Fitting a nanobody to a PknH-like protein

A valine on one of the target's helices lies against four binder side chains, drawn from all three of the nanobody's binding loops (CDRs). The site also takes in a loop and a strand. The target is a PknH-like extracellular domain-containing protein from Actinokineospora.

Target sequence: MINNPDAHLSYRVPTNWQVDATAKPTVAGVDFSGTAAYGSYTCGGTGYSRAFATSATAQNPSDKDITAEKTAKTFTAAFSRVYFPGATVAEPDIRQLEVGGKKAVVATAVVTAKPADPTCASTRGEVAILAIDLDNATADRPRGIALLVVAADLAGGPQTPAPMTEAAVDAILSGATLR

Starting nanobody: QVQLQESGGGLVMTGGSLRLSCAVSGRTEKVFWAAWFRQAPGKEREFVSGMLWFIKRSYSADSVKDRFTISRDKTKNTVYLQMNSLKPEDTAVYYCAATLYYDGDSPRDESSYDYWGQGTQVTVSS

Modelled complex:
């Protein structure tokens, strides 16, 4: 269980993942935290990871029309470029849902990579983002969009550690709860 | 802000190896990407190898991918470039670069990096 007060959400990862409290990337002006990763390996002397998850609340006081869908699309594109530089990114699939009574979306973008060595690096992956519309500010939460990001290899690289499956990524996102 | 200082350059024979180091100081916990670039005489500066700091993920230019390895030591706040099987065309000034956030630019473009070291000369002789 990863509880991230800054993101107003909690989520669970498989037991072979590791929490990394020091991993706090800033992407598109938003500070992410509550980071966990899976599948660190070395190939050809180069370090890799199979997947990571991180979370945040995105706020834009000057954009009162901020939505979960627009935010999910923005960060899906950003994290695709971050984790899969140079890869071809498909248009994200958008799925509507509710989390804790709030409107939410899951955006999933499949990426295709052509690494120089496909036995070391992934050839296919995805970035999947749960974005929850936090509505108007309350005493306990600011107005904004809560984000849970999962980026993962789906194919390519070594057999061990194994890439994620789409189902395993979906399980992480579907297990998130609003706090 | 961060400050970067390269070391480990020098003269090496063709087929030899060198390890470059880049000491990172300042707001080291905010480093997003770290990378090595190089500039040969009369040429534009080019990307060599880079990595995400917050998660182990790296990438290299095709011309060096089998010979050069980027890595980091988070306890020493140092980025390394291990260069093996060196060739005369690897002769260049090598620069360490970093940025503290991602805002849409490619990690292979030098314009994506806000912080740069002074460079260290690598000379590969026959």
């Amino acid at each position: 269980m990863i509880n991230n007060p800054d993101a107003h959400l909690s989520y669970r990862v498989p037991t072979n993942w590791q929490v990394d409290a020091t991993a706090k990337p800033t992407v598109a002006g938003v500070d992410f935290s509550g980071t966990a990763a899976y599948g660190s390996y070395t190939c050809g002397g180069t370090g890799y990871s199979r997947a990571f998850a991180t979370s945040a609340t995105a706020q834009n006081p000057s954009d009162k029309d901020i939505t979960a869908e627009k935010t999910a699309k923005t960060f899906t594109a950003a994290f695709s470029r971050v984790y899969f530089p140079g890869a071809t990114v498909a248009e994200p699939d958008i799925r509507q849902l509710e989390v804790g009574g709030k409107k939410a979306v899951v955006a999933t973008a499949v990426v295709t990579a052509k690494p120089a060595d496909p036995t070391c690096a992934s050839t296919r992956g995805e970035v999947a983002i749960l974005a929850i519309d936090l509505d108007n500010a309350t005493a306990d939460r600011p107005r904004g969009i809560a984000l849970l990001v999962v980026a993962a290899d789906l194919a390519g690289g070594p057999q061990t550690p194994a890439p994620m499956t789409e189902a395993a990524v979906d399980a992480i996102l579907s297990g998130a709860t609003l706090r | 802000q961060v400050q970067l200082q390269e070391s480990g350059g020098g003269l090496v024979m063709t087929g030899g190896s060198l390890r470059l180091s880049c000491a990172v100081s300042g707001r080291t916990e905010k480093v997003f990407w770290a990378a090595w670039f190089r500039q040969a005489p009369g040429k534009e500066r080019e990307f060599v190898s880079g990595m995400l700091w917050f998660i182990k993920r790296s990438y290299s230019a095709d011309s060096v991918k089998d010979r050069f390895t980027i890595s980091r030591d988070k306890t020493k706040n140092t980025v390394y470039l291990q260069m093996n099987s060196l060739k005369p065309e690897d002769t260049a000034v090598y620069y360490c670069a970093a940025t503290l956030y991602y805002d849409g630019d490619s990690p292979r473009d030098e314009s994506s990096y806000d912080y740069w070291g002074q460079g260290t000369q690598v000379t590969v002789s026959s």

Numbering runs sequentially along each chain, not by an antibody scheme, making that valine target Val82. Residues not marked as the target's belong to the binder. All structures and binding outcomes here are computed estimates, and none has been measured. Each trial edits the baseline, the best design so far, which carries forward unless beaten.

Trial 1. Leu52Met+Tyr59Phe+Tyr102Glu edits two loops. In CDR2, Leu52 rests on target Val82 and Tyr59 on target Pro85. In CDR3, Tyr102 lies against target Ala78 and Val82 and makes backbone hydrogen bonds with target Thr26 and Ala28. The predicted binding outlook is negative. Met52 and Phe59 keep their contacts, but Glu102 keeps only target Val82. Placing a charge on this nonpolar patch is the likeliest cause, although that edit is not isolated.

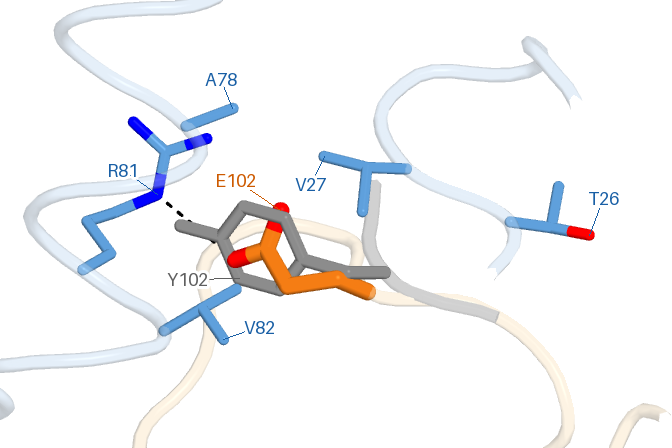
Tyr102Glu, with the old side chain gray, the new one orange, and target Thr26, Val27, Ala78, Arg81 and Val82 blue. Each close-up shows one of several predicted models, with close polar atoms joined by dashes; only those that persist from model to model count as bonds in the text.

Trial 2. Leu52Thr+Leu100Phe+Gly104Ser replaces the leucine on target Val82 and two CDR3 residues that graze target Thr26 and Arg81, respectively. Predicted affinity is greatly diminished versus the baseline. No reliable pose emerges, so there are no contacts to explain why. Threonine may cover the valine poorly, or CDR3 may change shape.

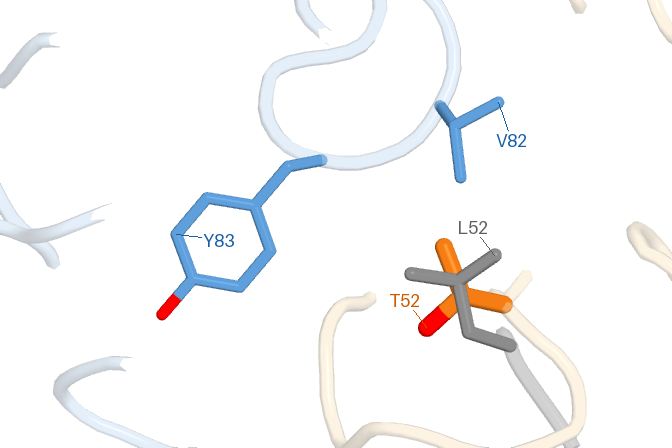
Leu52Thr beside target Val82 and Tyr83.

Trial 3. In Phe32Tyr+Arg57His, the original CDR1 phenylalanine nestles among target Pro25, Val27 and Val82. Arg57, in CDR2, hydrogen-bonds to the backbones of target Ser49 and Tyr83, leans on that tyrosine and forms a salt bridge with target Asp153. What the pair produces is far weaker predicted binding. The binder cannot be placed confidently. A hydroxyl in nonpolar surroundings and histidine's shorter reach are both plausible causes.

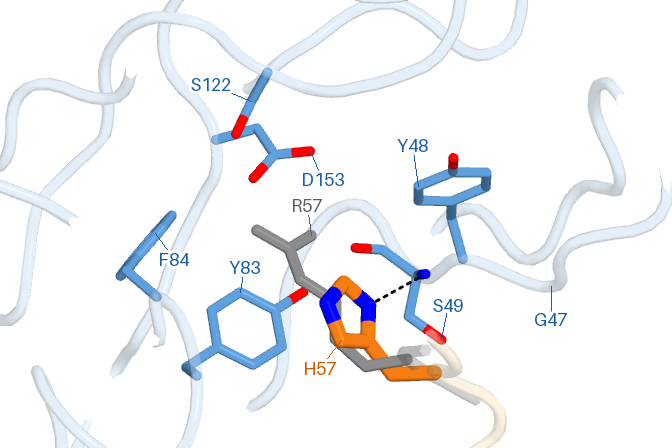
Arg57His with target residues including Ser49, Tyr83 and Asp153.

Trial 4. Phe32Ile+Tyr102Leu+Pro107Phe replaces two aromatic residues on target Val82 and a CDR3 proline with no lasting contact. The modelled complex appears less stable than the baseline. Ile32 retains only target Pro25, Leu102 merely brushes target Val82, and Phe107 reaches target Pro85. The smaller aliphatic side chains probably cannot span the surface the rings cover.

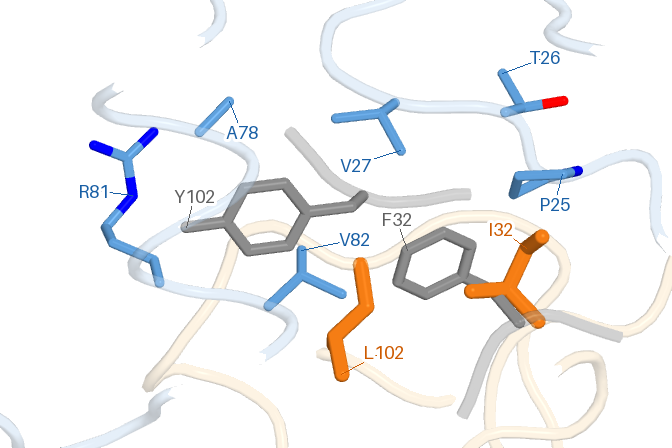
Tyr102Leu and Phe32Ile near target Pro25, Val27, Ala78 and Val82.

Trial 5. Leu52Ala+Lys56Arg+Ser58Asp lies wholly in CDR2. Leu52 touches target Val82, while Lys56 runs along target Gly47 and Tyr48 and pairs its backbone with target Ser49. Ser58 hydrogen-bonds to the backbone of target Gly47. This variant is predicted to bind much worse. It yields no dependable pose, so the cause is uncertain. Alanine offers less nonpolar surface, and aspartate cannot donate a hydrogen bond as serine's hydroxyl can.

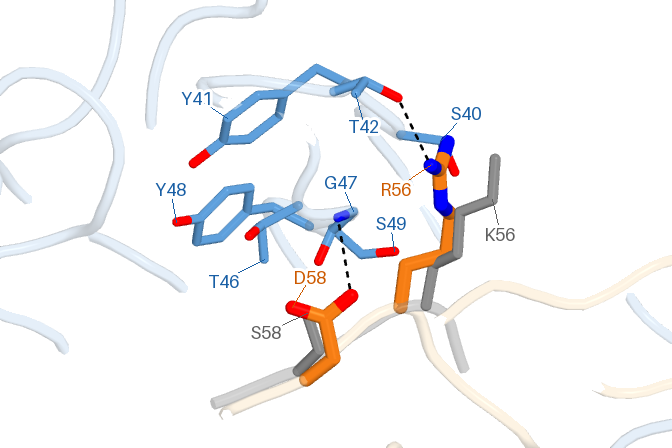
Lys56Arg and Ser58Asp along target Thr46, Gly47, Tyr48 and Ser49.

Trial 6. Lys56Phe+Tyr101Lys+Pro107Phe changes the lysine on the target strand, a CDR3 tyrosine against target Thr26, and the proline without a partner. The predicted binding outlook is positive, and this becomes the baseline. Phe56 keeps the backbone pairing and covers target Ser40 and Gly47, Phe107 meets target Pro85, and Lys101 has no steady contact. Asp103 and Asp105 gain salt bridges to target Arg81, while Tyr102 loses its bond to target Thr26. The new rings may help by burying more surface, but no single edit can take the credit.

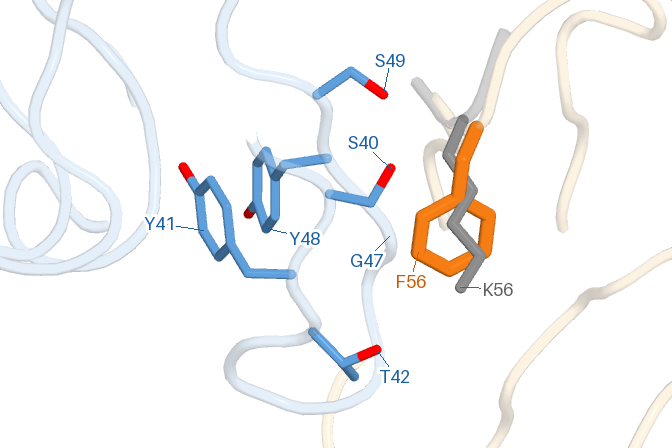
Lys56Phe near target Ser40, Gly47, Tyr48 and Ser49.

Trial 7. Asp103Ser+Asp105Phe replaces both CDR3 partners of target Arg81, of which Asp105 also bonds to the backbone of target Gly86. Computed affinity is sharply diminished versus the baseline. Neither new residue holds a contact, and framework Lys74 loses its hydrogen bond to target Thr22. The lost salt bridges need not be the cause, since the new side chains may also disturb the loop.

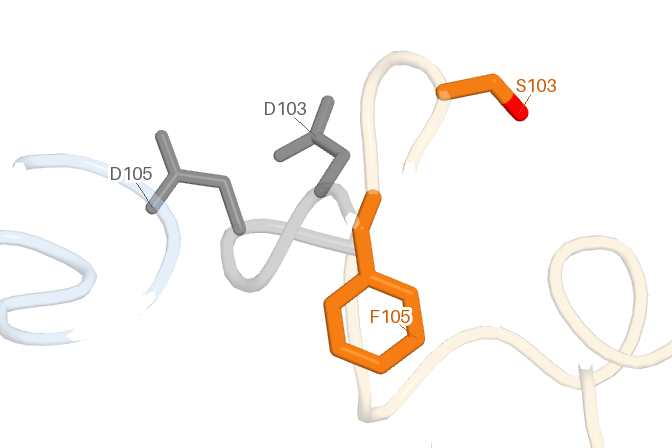
Asp105Phe and Asp103Ser, with the old binder laid onto the new pose and no target residue close enough to draw.

Trial 8. Phe32Val+Phe54Tyr alters two rings that share target Pro25 and Val82. Phe54, in CDR2, also touches target Ala23 and Phe52. What these edits produce is much weaker predicted binding. No trustworthy pose is available to separate them. Valine may leave a gap, and tyrosine may push a hydroxyl into a hydrophobic patch.

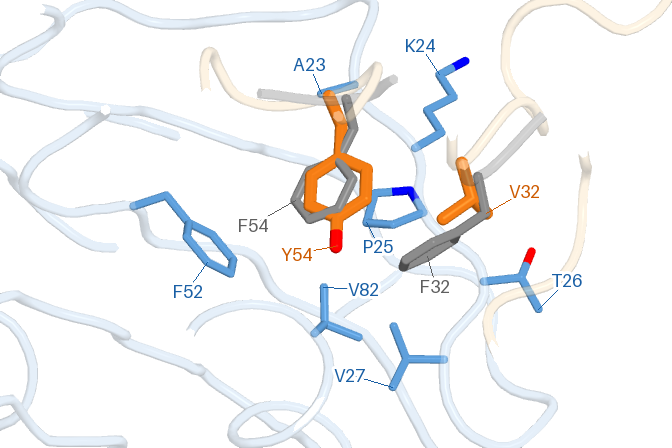
Phe54Tyr and Phe32Val among target Ala23, Pro25, Val27, Phe52 and Val82.

Trial 9. Leu52Lys+Gly104Phe changes the leucine on target Val82 and the glycine skimming target Arg81 and Pro85. Carrying these edits, the modelled complex appears less stable than the baseline. Lys52 trades packing for a hydrogen bond to the valine's backbone, Phe104 finds no partner, and Arg57, Lys74 and Asp105 each lose a hydrogen bond. Lost nonpolar contact and a less flexible CDR3 could both contribute.

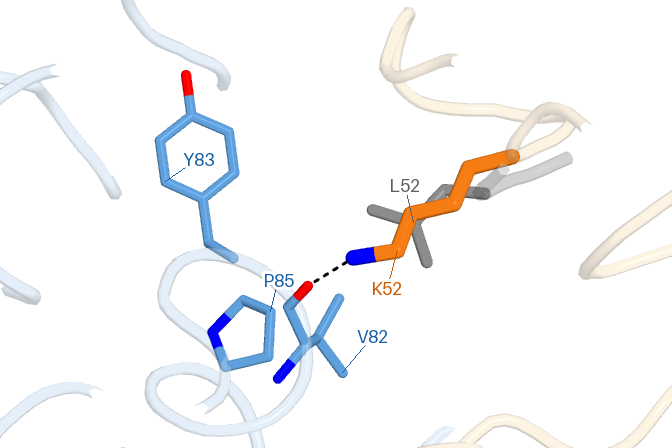
Leu52Lys beside target Val82, Tyr83 and Pro85.

Trial 10. Lys30Thr+Asp105Ile replaces a CDR1 lysine paired with target Asp31 and an aspartate paired with target Arg81. This variant is expected to bind about the same, so the baseline stays. Both salt bridges vanish, as does that of Asp103, while Lys101 and Tyr102 pick up contacts with target Thr26. The bridges therefore seem replaceable, and their loss alone probably does not explain trial 7.

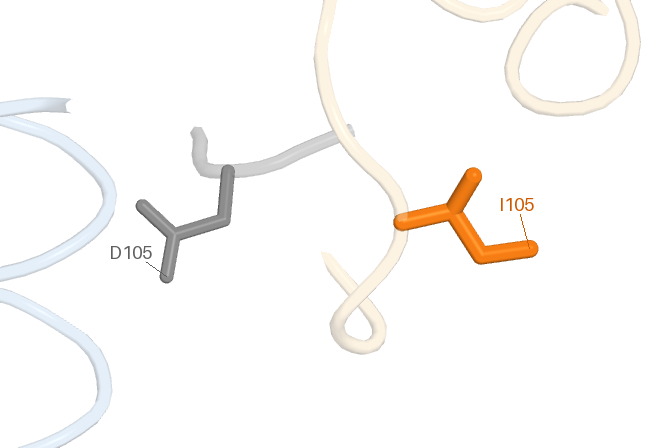
Asp105Ile, with the old binder overlaid on the new pose and no target residue within drawing range.

Trial 11. Arg57Thr+Ser58His+Asp105Trp changes the arginine touching target Ser49, Tyr83 and Asp153, the serine bonded to target Gly47, and the aspartate on target Arg81. The predicted binding outlook is strongly negative. Thr57 only grazes the target strand, His58 keeps the backbone pairing and rests on target Thr46 and Gly47, and Trp105 makes no lasting contact. Phe32 also leaves target Val27. Losing arginine's reach may matter, as may placing another ring at 105.

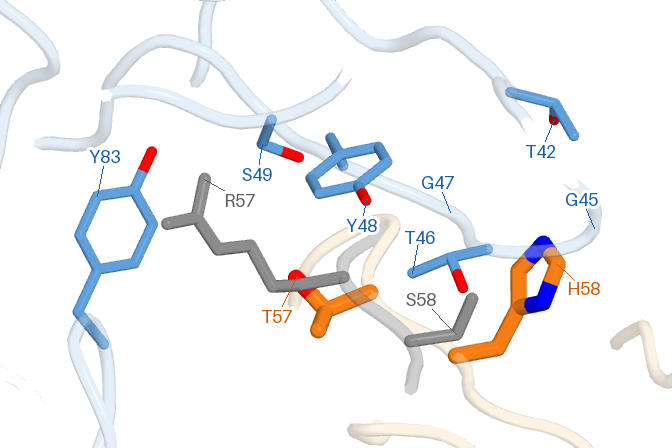
Arg57Thr and Ser58His near target Thr46, Gly47, Ser49 and Tyr83.

Trial 12. Ser58Thr+Thr99Ala edits the serine on target Gly47 and a CDR3 threonine with no steady contact. Predicted affinity improves over the baseline, and both edits carry forward. Thr58 keeps serine's hydrogen bonds and adds packing against target Gly47. Tyr102 gains backbone bonds with target Thr26 and Ala28, although Arg57 loses its hold on target Ser49 and Tyr83. Threonine's extra methyl and preference for strands may help, but Ala99 could equally act by resettling CDR3.

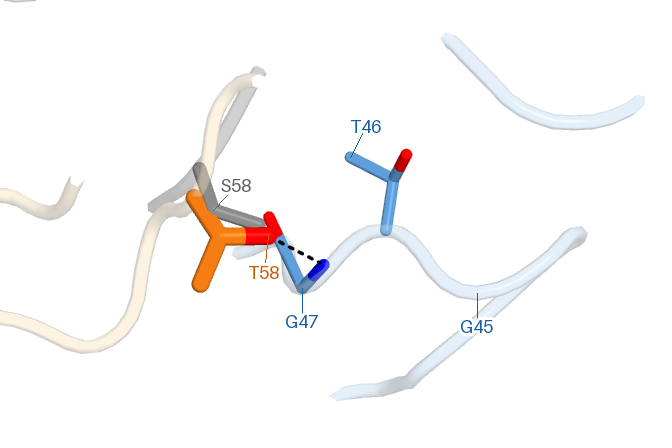
Ser58Thr alongside target Gly45, Thr46 and Gly47.

Trial 13. Leu52Ile, alone, moves the branch point of a side chain resting on target Val82. What it produces is weaker predicted binding. Ile52 scarcely reaches the valine, and Phe54 loses its contact there too. Since the two side chains are isomers, shape appears to matter as well as hydrophobicity.

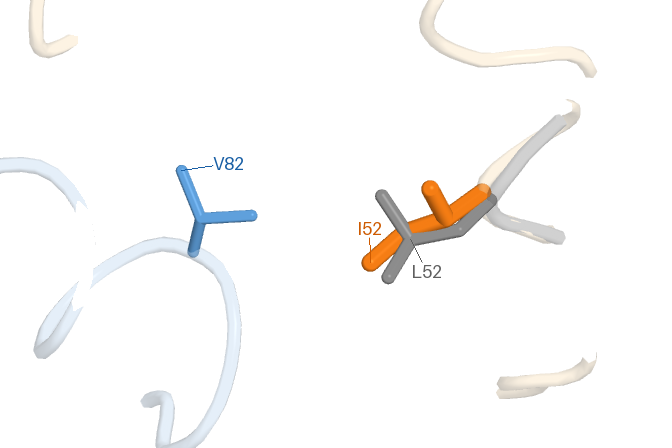
Leu52Ile beside target Val82.

Trial 14. Glu29Ile replaces a CDR1 glutamate that lightly brushes target Thr22 and Lys24. The modelled complex appears more stable than the baseline, and the edit is kept. Ile29 has no steady contact, but neighboring Lys30 now lies against target Lys24. The contacts explain little here, and the benefit may come indirectly from the shape of CDR1.

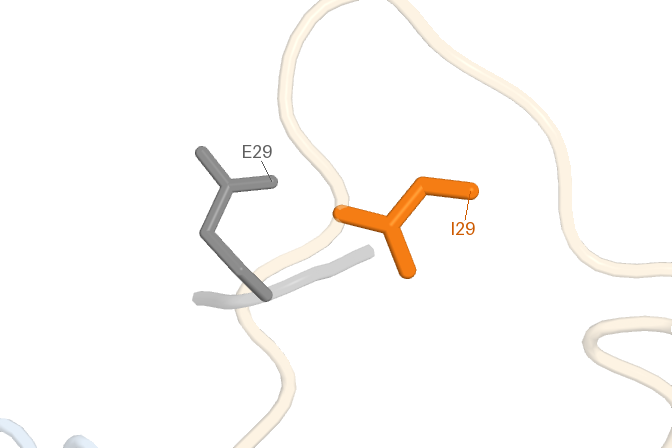
Glu29Ile, with the old binder superposed on the new pose and no target residue near enough to show.

Trial 15. Gly104Gln adds a side chain where CDR3 just skims target Arg81. This variant is predicted to bind far worse. Gln104 finds no partner, Leu52 leaves target Val82, and Lys30 loses target Lys24 and Thr26. Glycine probably permits a loop conformation that other residues resist, which would also fit the variants carrying serine or phenylalanine here.

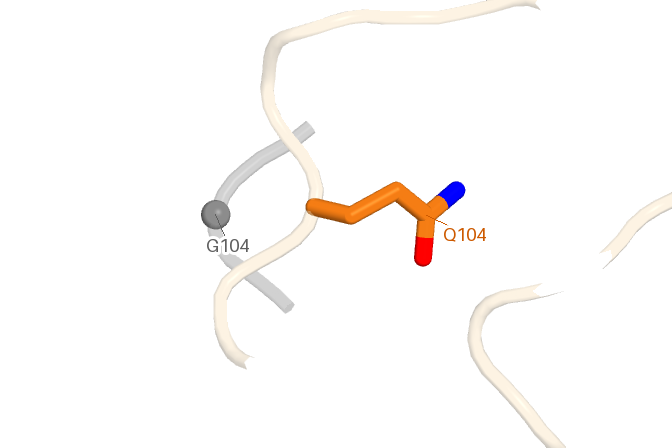
Gly104Gln, with the old binder laid onto the new pose and no target residue close enough to appear.

The best design overall comes from trial 14 and carries Glu29Ile+Lys56Phe+Ser58Thr+Thr99Ala+Tyr101Lys+Pro107Phe. Its interface is modelled confidently, and it is predicted to bind far better than the start.

Final sequence: QVQLQESGGGLVMTGGSLRLSCAVSGRTIKVFWAAWFRQAPGKEREFVSGMLWFIFRTYSADSVKDRFTISRDKTKNTVYLQMNSLKPEDTAVYYCAAALKYDGDSFRDESSYDYWGQGTQVTVSS

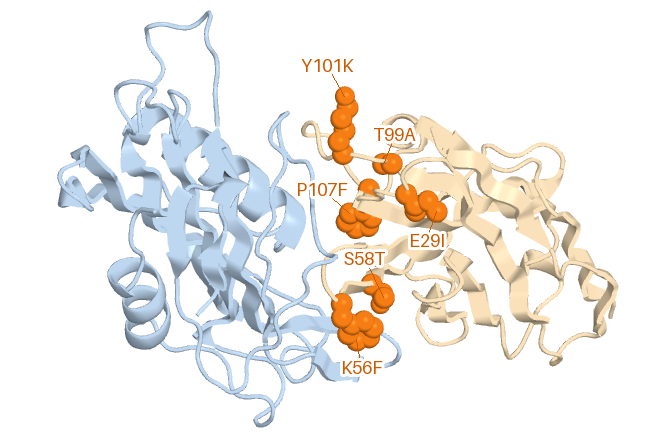
The final complex, with the target pale blue, the binder pale orange and side chains that differ from the start as orange spheres.

The predictions favor a hydrophobic cluster around target Val82, with aromatic rings at binder positions 32, 54 and 102 and leucine specifically at 52. They also favor backbone pairing, from positions 56 and 58 to the target strand and from 102 to the target loop. Phe56, Thr58 and Phe107 add packing, though each arrives alongside other edits, and isoleucine is preferred to glutamate at 29. Gly104 is best kept, and probably Arg57, while the salt bridges to target Asp31 and Arg81 appear negotiable. The changes to avoid are shrinking the cluster, bringing charge or hydroxyls into it, adding a side chain at 104 and, less certainly, placing a ring at 105.